# Mutating a minibinder against a PqqD family protein

The binder covered an exposed β-strand, a largely hydrophobic patch beside it, and neighbouring loops and helices on its target, the PqqD family protein of the HPr-rel-A system from Sphingobium subterraneum.

Target sequence: MTHYRPAGKDALVVRSLDGFTLLYHRPSGQTHLVASPVPEIIQVLQKVDADISTLYEVLAHDFDLGDRAEAIAELTHHVDALVALGLIRPA

Starting binder: MKRKRDRSFRERLREARRRLERNAPRILDGIAEVLAESGIPPGSYRIKETDNGVTYYIERIAQ

In silico complex, binder last:
């Protein structure tokens, strides 16, 4: 079961912007604009290493994630995208 | 009981996309301000949806 973590201490500058979150990744110099659930995923991973199942459980506490299987697939898609961008990494 | 939480992730992404389309000039101005405050040189920016459909990339346009 793969756990994930942020791609480095202090690597990511996070700023709120009109219901979006602006992410500046210091090592790459890249800037991303993201919406829920990406900021919430990052916030969880900044506190604990987590696998997809754990991410679902934590987020489902505060959000209506709909069908569990569909939500897990969507979370996996978001996590895979963040890994590909270098913003989080497998543990 | 009625949940305090928003809609599904898919619905939230759709709503965010609609909000971005309605307010793009204002959001772009805000992005420019935040980047300037973070020490990134002045420039023109555009918002580009990534291939994963999850994030938007902020691309600096050369003058």
């Amino acid at each position: 079961m793969t756990h994930y973590r942020p791609a480095g201490k202090d690597a990511l500058v996070v700023r709120s912007l009109d219901g979006f979150t602006l992410l500046y990744h210091r090592p790459s110099g890249q800037t991303h604009l993201v919406a829920s659930p990406v900021p919430e995923i990052i916030q969880v991973l900044q506190k604990v290493d987590a696998d997809i199942s754990t991410l679902y459980e934590v987020l489902a506490h505060d959000f209506d994630l709909g069908d569990r299987a569909e939500a897990i697939a969507e979370l996996t898609h978001h996590v895979d995208a963040l890994v590909a961008l270098g913003l989080i990494r497998p543990a | 009981m009625k949940r305090k939480r928003d809609r599904s992730f898919r619905e939230r992404l759709r709503e965010a996309r609609r909000r971005l389309e309605r307010n793009a000039p204002r959001i772009l101005d805000g992005i420019a301000e935040v980047l300037a405050e973070s020490g990134i040189p002045p420039g023109s920016y555009r918002i580009k949806e990534t291939d994963n459909g999850v994030t938007y990339y902020i691309e600096r346009i050369a003058q």

The binder laid its first helix across the patch and paired its second strand with the target's strand. All structures, and all judgements of whether binding rose, fell or held, were computed rather than measured. Each variant was made from the best design so far, called the template, and only improvements were carried forward.

## 1. R7Q

The R7Q variant was predicted to keep the template's affinity. Both arginine and glutamine in this N-terminal loop position only grazed target D64, so the charge apparently contributed little.

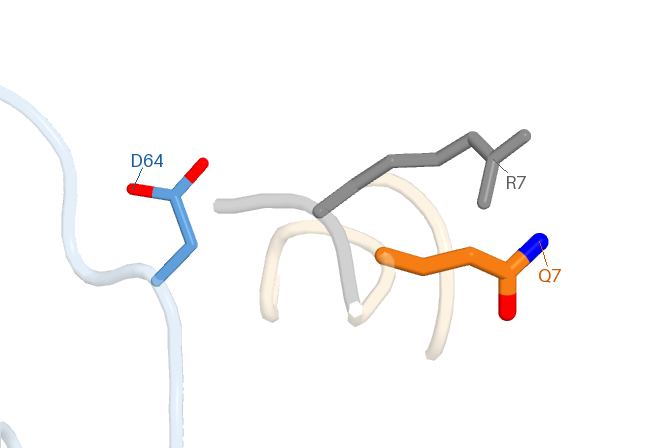
R7Q near target D64, with the old side chain gray, the new one orange and target residues blue. Throughout, dashed lines are the polar contacts of just the one model drawn; the text goes by what most predictions agree on, which may be fewer bonds.

## 2. L20E and V34A

Against the template, the L20E/V34A variant was predicted to bind more weakly. In the helix, L20 had packed against target F20, and V34 against target R15 and L22. The variant could not be placed reliably; either the added charge or the shortened side chain may have spoiled hydrophobic packing.

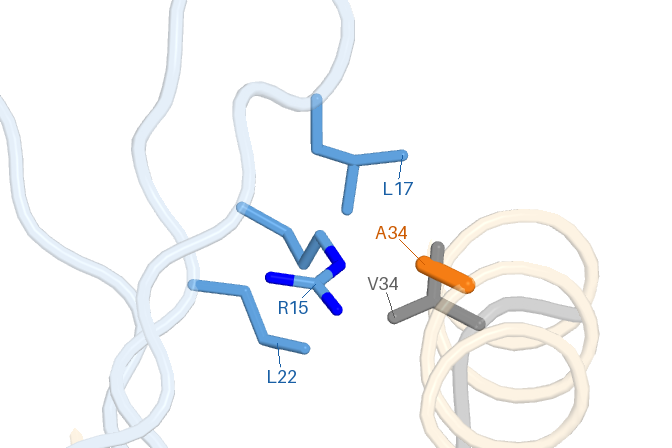
V34A with target R15, L17 and L22.

## 3. V34L and Y56I

With V34L and Y56I, predicted binding went down, and no dependable pose emerged. Leucine enlarged the helix residue facing target R15 and L22. Isoleucine replaced a strand tyrosine that had packed against target L33 and hydrogen-bonded to it backbone to backbone. This variant could not separate their effects.

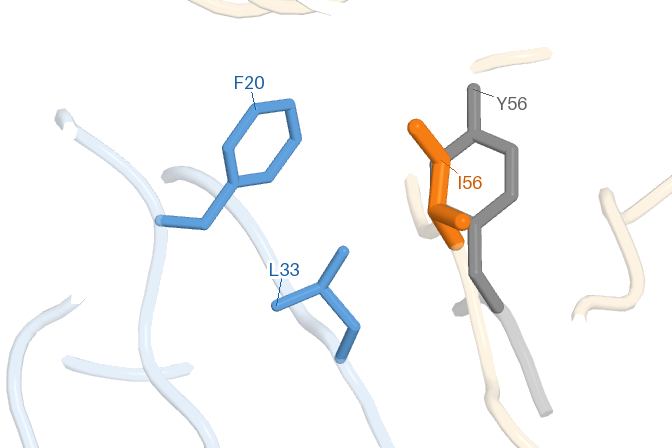
Y56I with target F20 and L33.

## 4. F9M and I58H

Following F9M and I58H, the binder was expected to bind about as tightly as the template. Methionine kept the helix's contacts with target P37, L65 and L75 and added A71 and E74. On the strand, histidine still touched target T31 but lost the backbone hydrogen bond to it and the packing against H32 and L33. Gains may have offset losses.

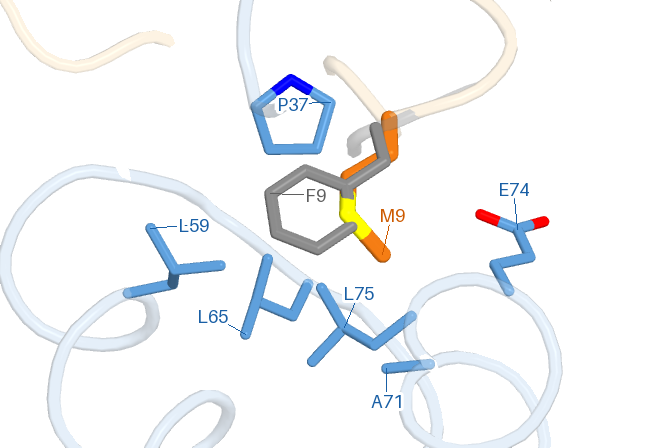
F9M among target P37, L65, A71, E74 and L75.

## 5. R3K and K4E

The R3K/K4E variant was predicted to retain the template's affinity. Loop position 3 had no stable partner before or after, and reversing the charge at position 4 removed only a glancing contact with target D62.

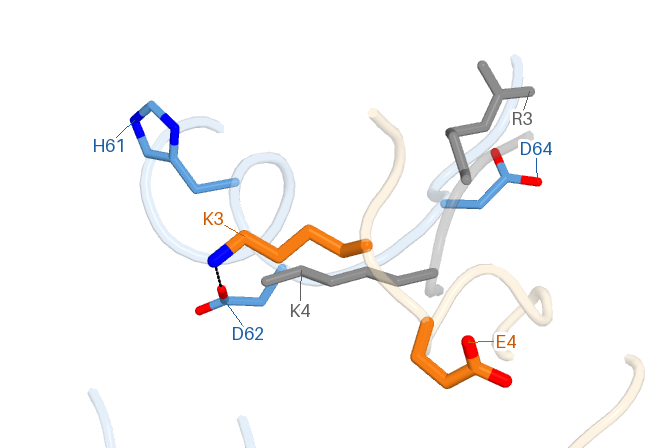
R3K and K4E with target H61, D62 and D64.

## 6. K4P and R5K

The K4P/R5K variant and the template were computed to bind about equally. Both loop positions lost marginal contacts with target D62, suggesting that this stretch did little to hold the target.

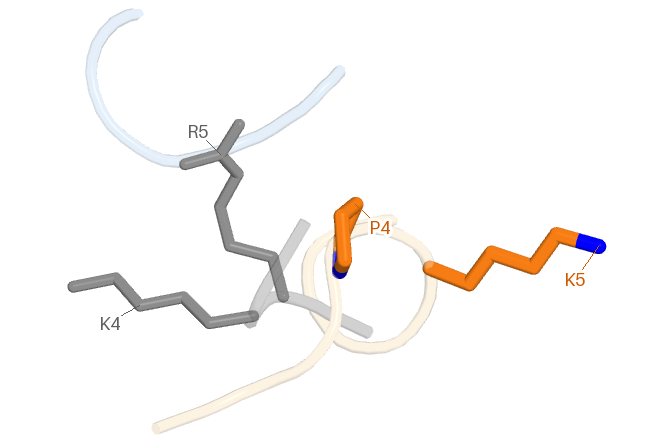
K4P and R5K, with the old binder overlaid on the new pose.

## 7. R12Y and E37Y

With R12Y and E37Y in the helix, predicted binding stayed put. Y12 still packed against target S36 and F63 but lacked arginine's hydrogen bond to S36, while Y37 gave up the salt bridge to target R15. Neither polar link seemed essential, perhaps because water competes for such exposed groups.

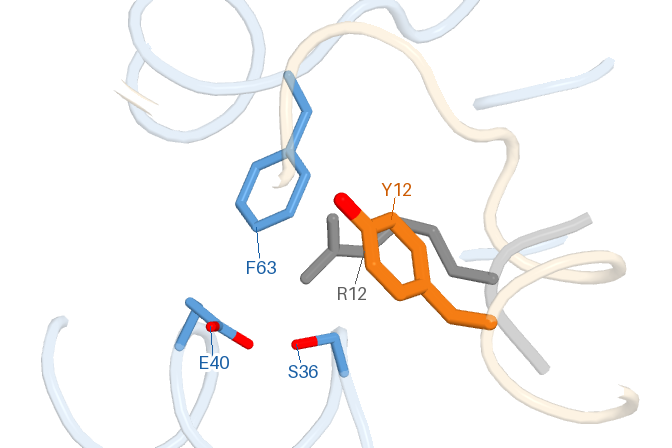
R12Y with target S36, E40 and F63.

## 8. K4Y and L35R

After K4Y and L35R, the binder was expected to hold the target about as well as before. Loop residue Y4 no longer brushed target D62. In the helix, R35 traded leucine's packing against target L22 and T31 for a hydrogen bond to T31, possibly an even exchange.

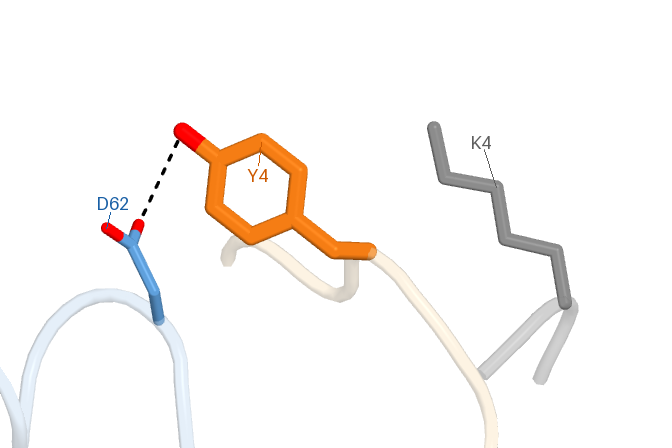
K4Y near target D62, with the old binder overlaid on the new pose.

## 9. R12L

The R12L variant was predicted to preserve affinity. Leucine kept the helix's packing against target S36 and F63 without the hydrogen bond, further evidence that arginine's charged tip was dispensable.

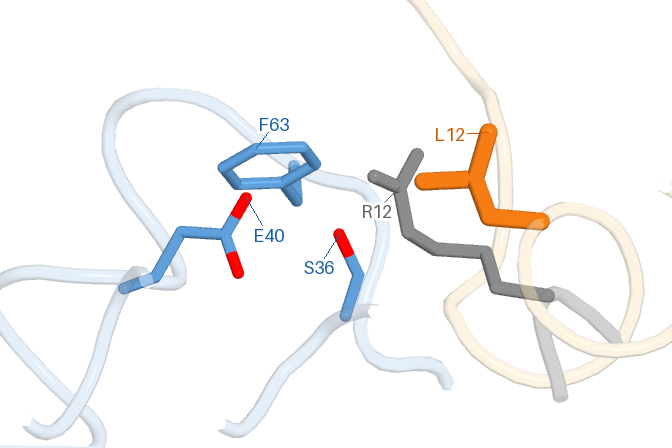
R12L with target S36, E40 and F63.

## 10. R7Y and L20H

Compared with the template, the R7Y/L20H variant was a weaker predicted binder, and its pose was uncertain. Loop residue R7 had only skimmed target D64, whereas L20 had rested on target F20. Polar histidine beside that ring was the likelier cause, though it was not tested alone.

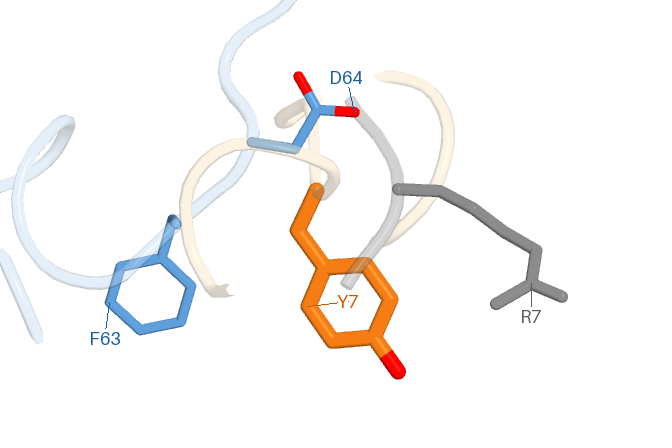
R7Y near target F63 and D64, with the variant overlaid on the earlier pose.

## 11. R10L and I31L

With R10L and I31L, computed binding fell, and the binder could not be positioned confidently. In the helix, R10 had formed salt bridges with target E70 and E74, and I31 had nestled among target L17, L22 and L33. The lost charge, the altered branching or both could have mattered.

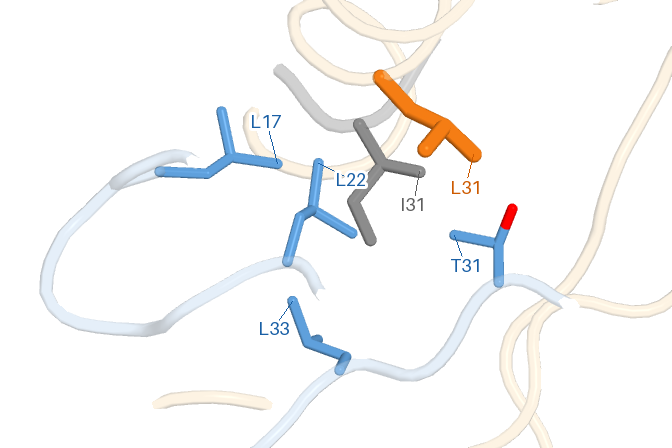
I31L among target L17, L22, T31 and L33.

## 12. S8T and R12A

Following S8T and R12A, the binder was expected to match the template. Loop position 8 still grazed target D64, while A12 retained only a faint contact with target S36. Even the packing at position 12 seemed optional, although new contacts of binder V54 and T55 with target A81 and L85 may have compensated.

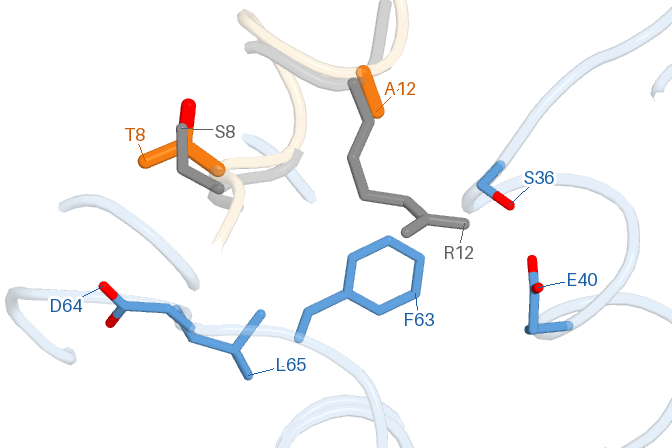
S8T and R12A with target S36, E40, F63, D64 and L65.

## 13. R19Y and I40V

The R19Y/I40V variant was predicted to gain affinity and became the template. Helix residue R19 had merely brushed target D18, G19 and F20, whereas tyrosine packed against D18. In the loop, the smaller V40 kept its contact with target Y24, which binder S38 now touched too. A broad ring against the target's loop or a closer fit around Y24 could explain the gain.

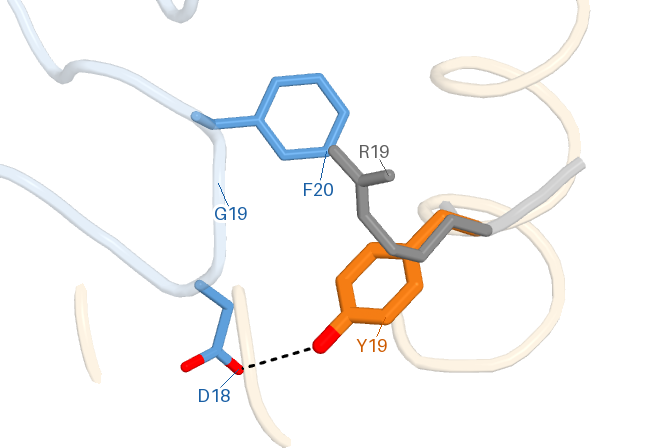
R19Y with target D18, G19 and F20.

## 14. R12Y and L20I

Against the new template, the R12Y/L20I variant was predicted to bind more weakly. Position 12 went from grazing target S36 to packing against F63, and I20 reached target L33 as well as F20. However, binder Y56 lost target F20, S38 lost target Y24, and R10 lost its salt bridge to target E70. Since R12Y had been tolerated earlier, suspicion fell on isoleucine, whose β-branched shape may have shifted the helix.

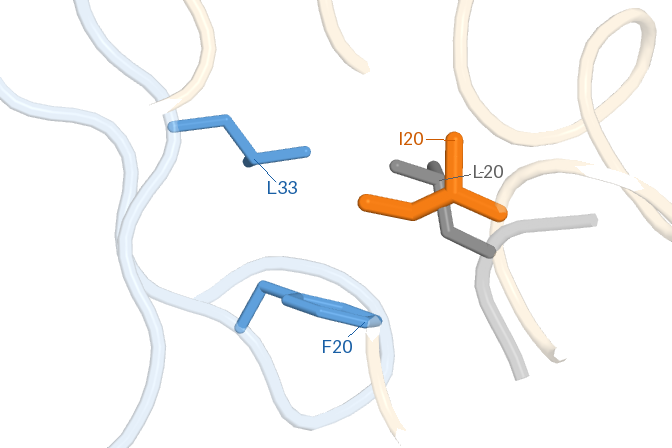
L20I with target F20 and L33.

## 15. I58Q

With I58Q, predicted binding declined. Isoleucine had packed against target T31 and H32 and shared a backbone hydrogen bond with T31; glutamine scarcely reached T31. Histidine had lost that bond too, suggesting that a hydrophobic, β-branched side chain helped keep the strands paired.

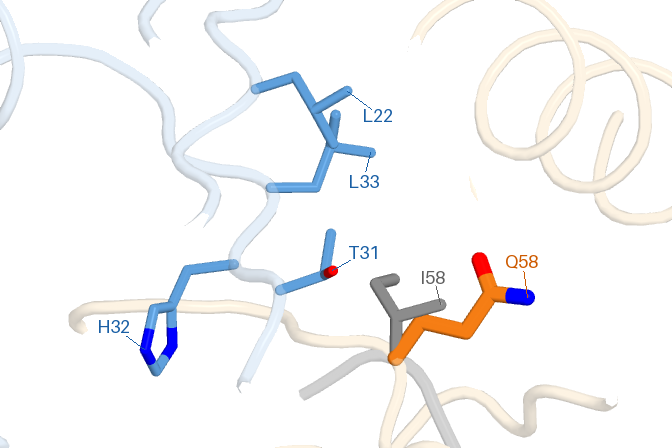
I58Q with target L22, T31, H32 and L33.

## 16. R7K and T55I

Following R7K and T55I, the binder was expected to bind far more tightly, and both were carried forward. Loop residue K7 only brushed target F63 and D64. On the strand, I55 gave up threonine's hydrogen bond to target H32 but still packed against target H32, V34 and L85. Binder F9 also gained target E40 and F63, and S38 gained a backbone hydrogen bond to target R26, while some other contacts lapsed. Isoleucine probably suited its largely nonpolar surroundings better than threonine, although neither mutation was tested alone.

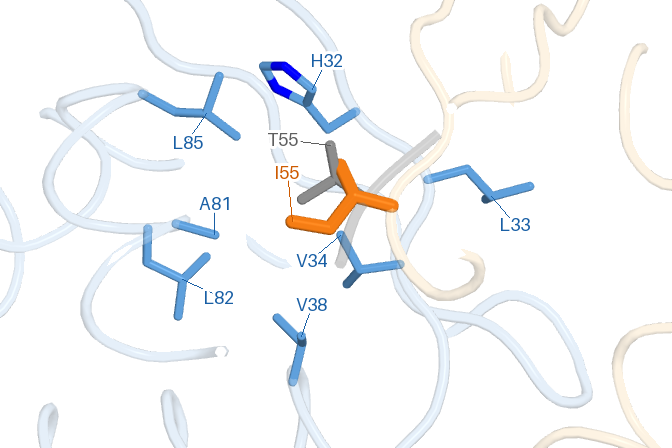
T55I among target H32, V34, A81, L82 and L85.

## 17. L20V and G30V

The L20V/G30V variant was predicted to suffer a large loss of affinity. In the helix, V20 still touched target F20, and V30 packed against target L17, which glycine had hardly reached. Yet binder I27 lost target F20, and F9 lost target E40 and F63. A shorter side chain at one site and added bulk at the other may have unseated the helix.

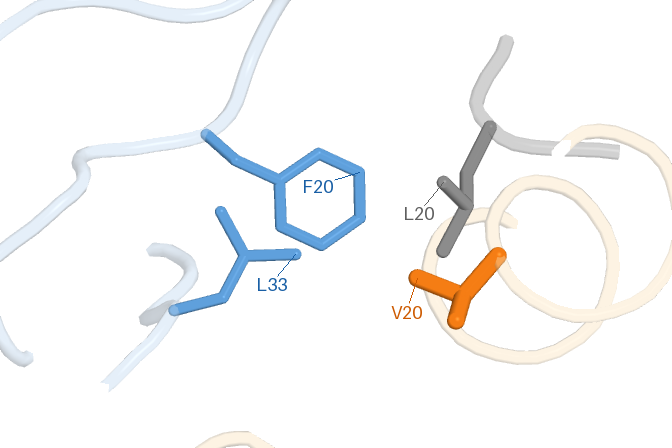
L20V with target F20 and L33.

## 18. V34L

The V34L variant and the template were computed to bind about equally. Leucine kept the helix's contacts with target R15 and L22 and added L17, to no evident benefit. This tolerance pointed to Y56I as the problem in variant 3, although the template had since changed.

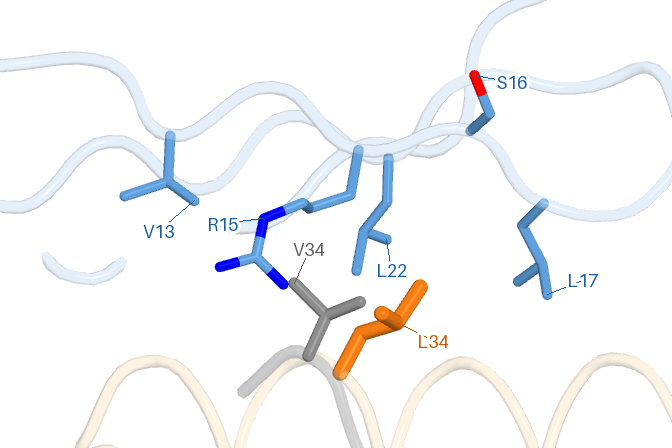
V34L with target V13, R15, L17 and L22.

## 19. M1S

With M1S, predicted binding went up, and the mutation was kept. Neither methionine nor serine made steady contact with the target from the N-terminus, so the contacts did not explain the gain.

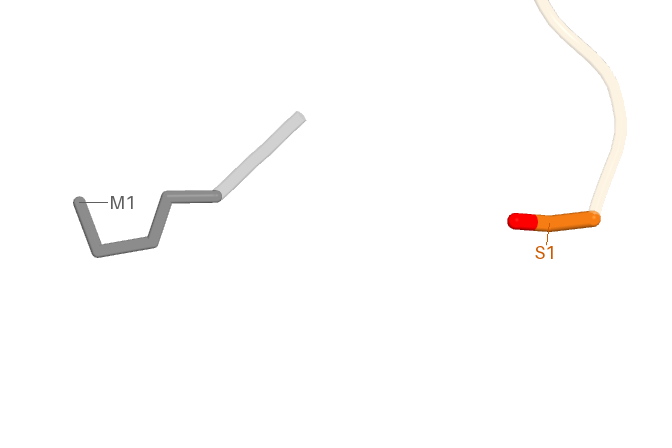
M1S, with the old binder overlaid on the new pose.

## The final design and what the target favored

Variant 19 was the best design, carrying M1S, R7K, R19Y, I40V and T55I. It was predicted to bind far better than the starting binder, with a confidently modelled interface.

Final binder: SKRKRDKSFRERLREARRYLERNAPRILDGIAEVLAESGVPPGSYRIKETDNGVIYYIERIAQ

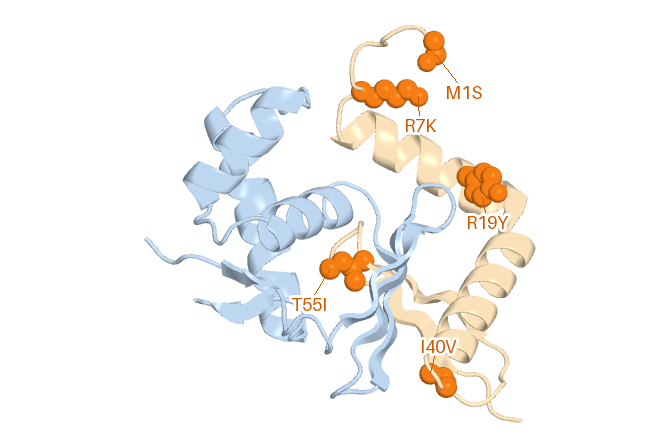
The final complex, with the target pale blue, the binder pale orange and the mutated side chains as orange spheres.

The predictions favored a binder strand paired with target T31, L33 and A35 through the backbones of I58, Y56 and V54. Its preferred side chains were hydrophobic: isoleucine at 58, probably isoleucine at 55 against target V34 and L85, and probably an aromatic ring at 56.

Along the helix, they favored leucine at 20 against target F20. Every variant replacing it fared worse, though each carried a second mutation. The best design also had a large nonpolar residue at 9, tyrosine at 19 against target D18, isoleucine at 31 and valine at 34 over target L22, and loop valine at 40 against target Y24. Position 34 accepted leucine, while positions 12, 35 and 37 and much of the N-terminal loop tolerated change. The predictions argued against polar residues at 58 and, less directly, against polar or β-branched residues at 20 and added bulk at 30.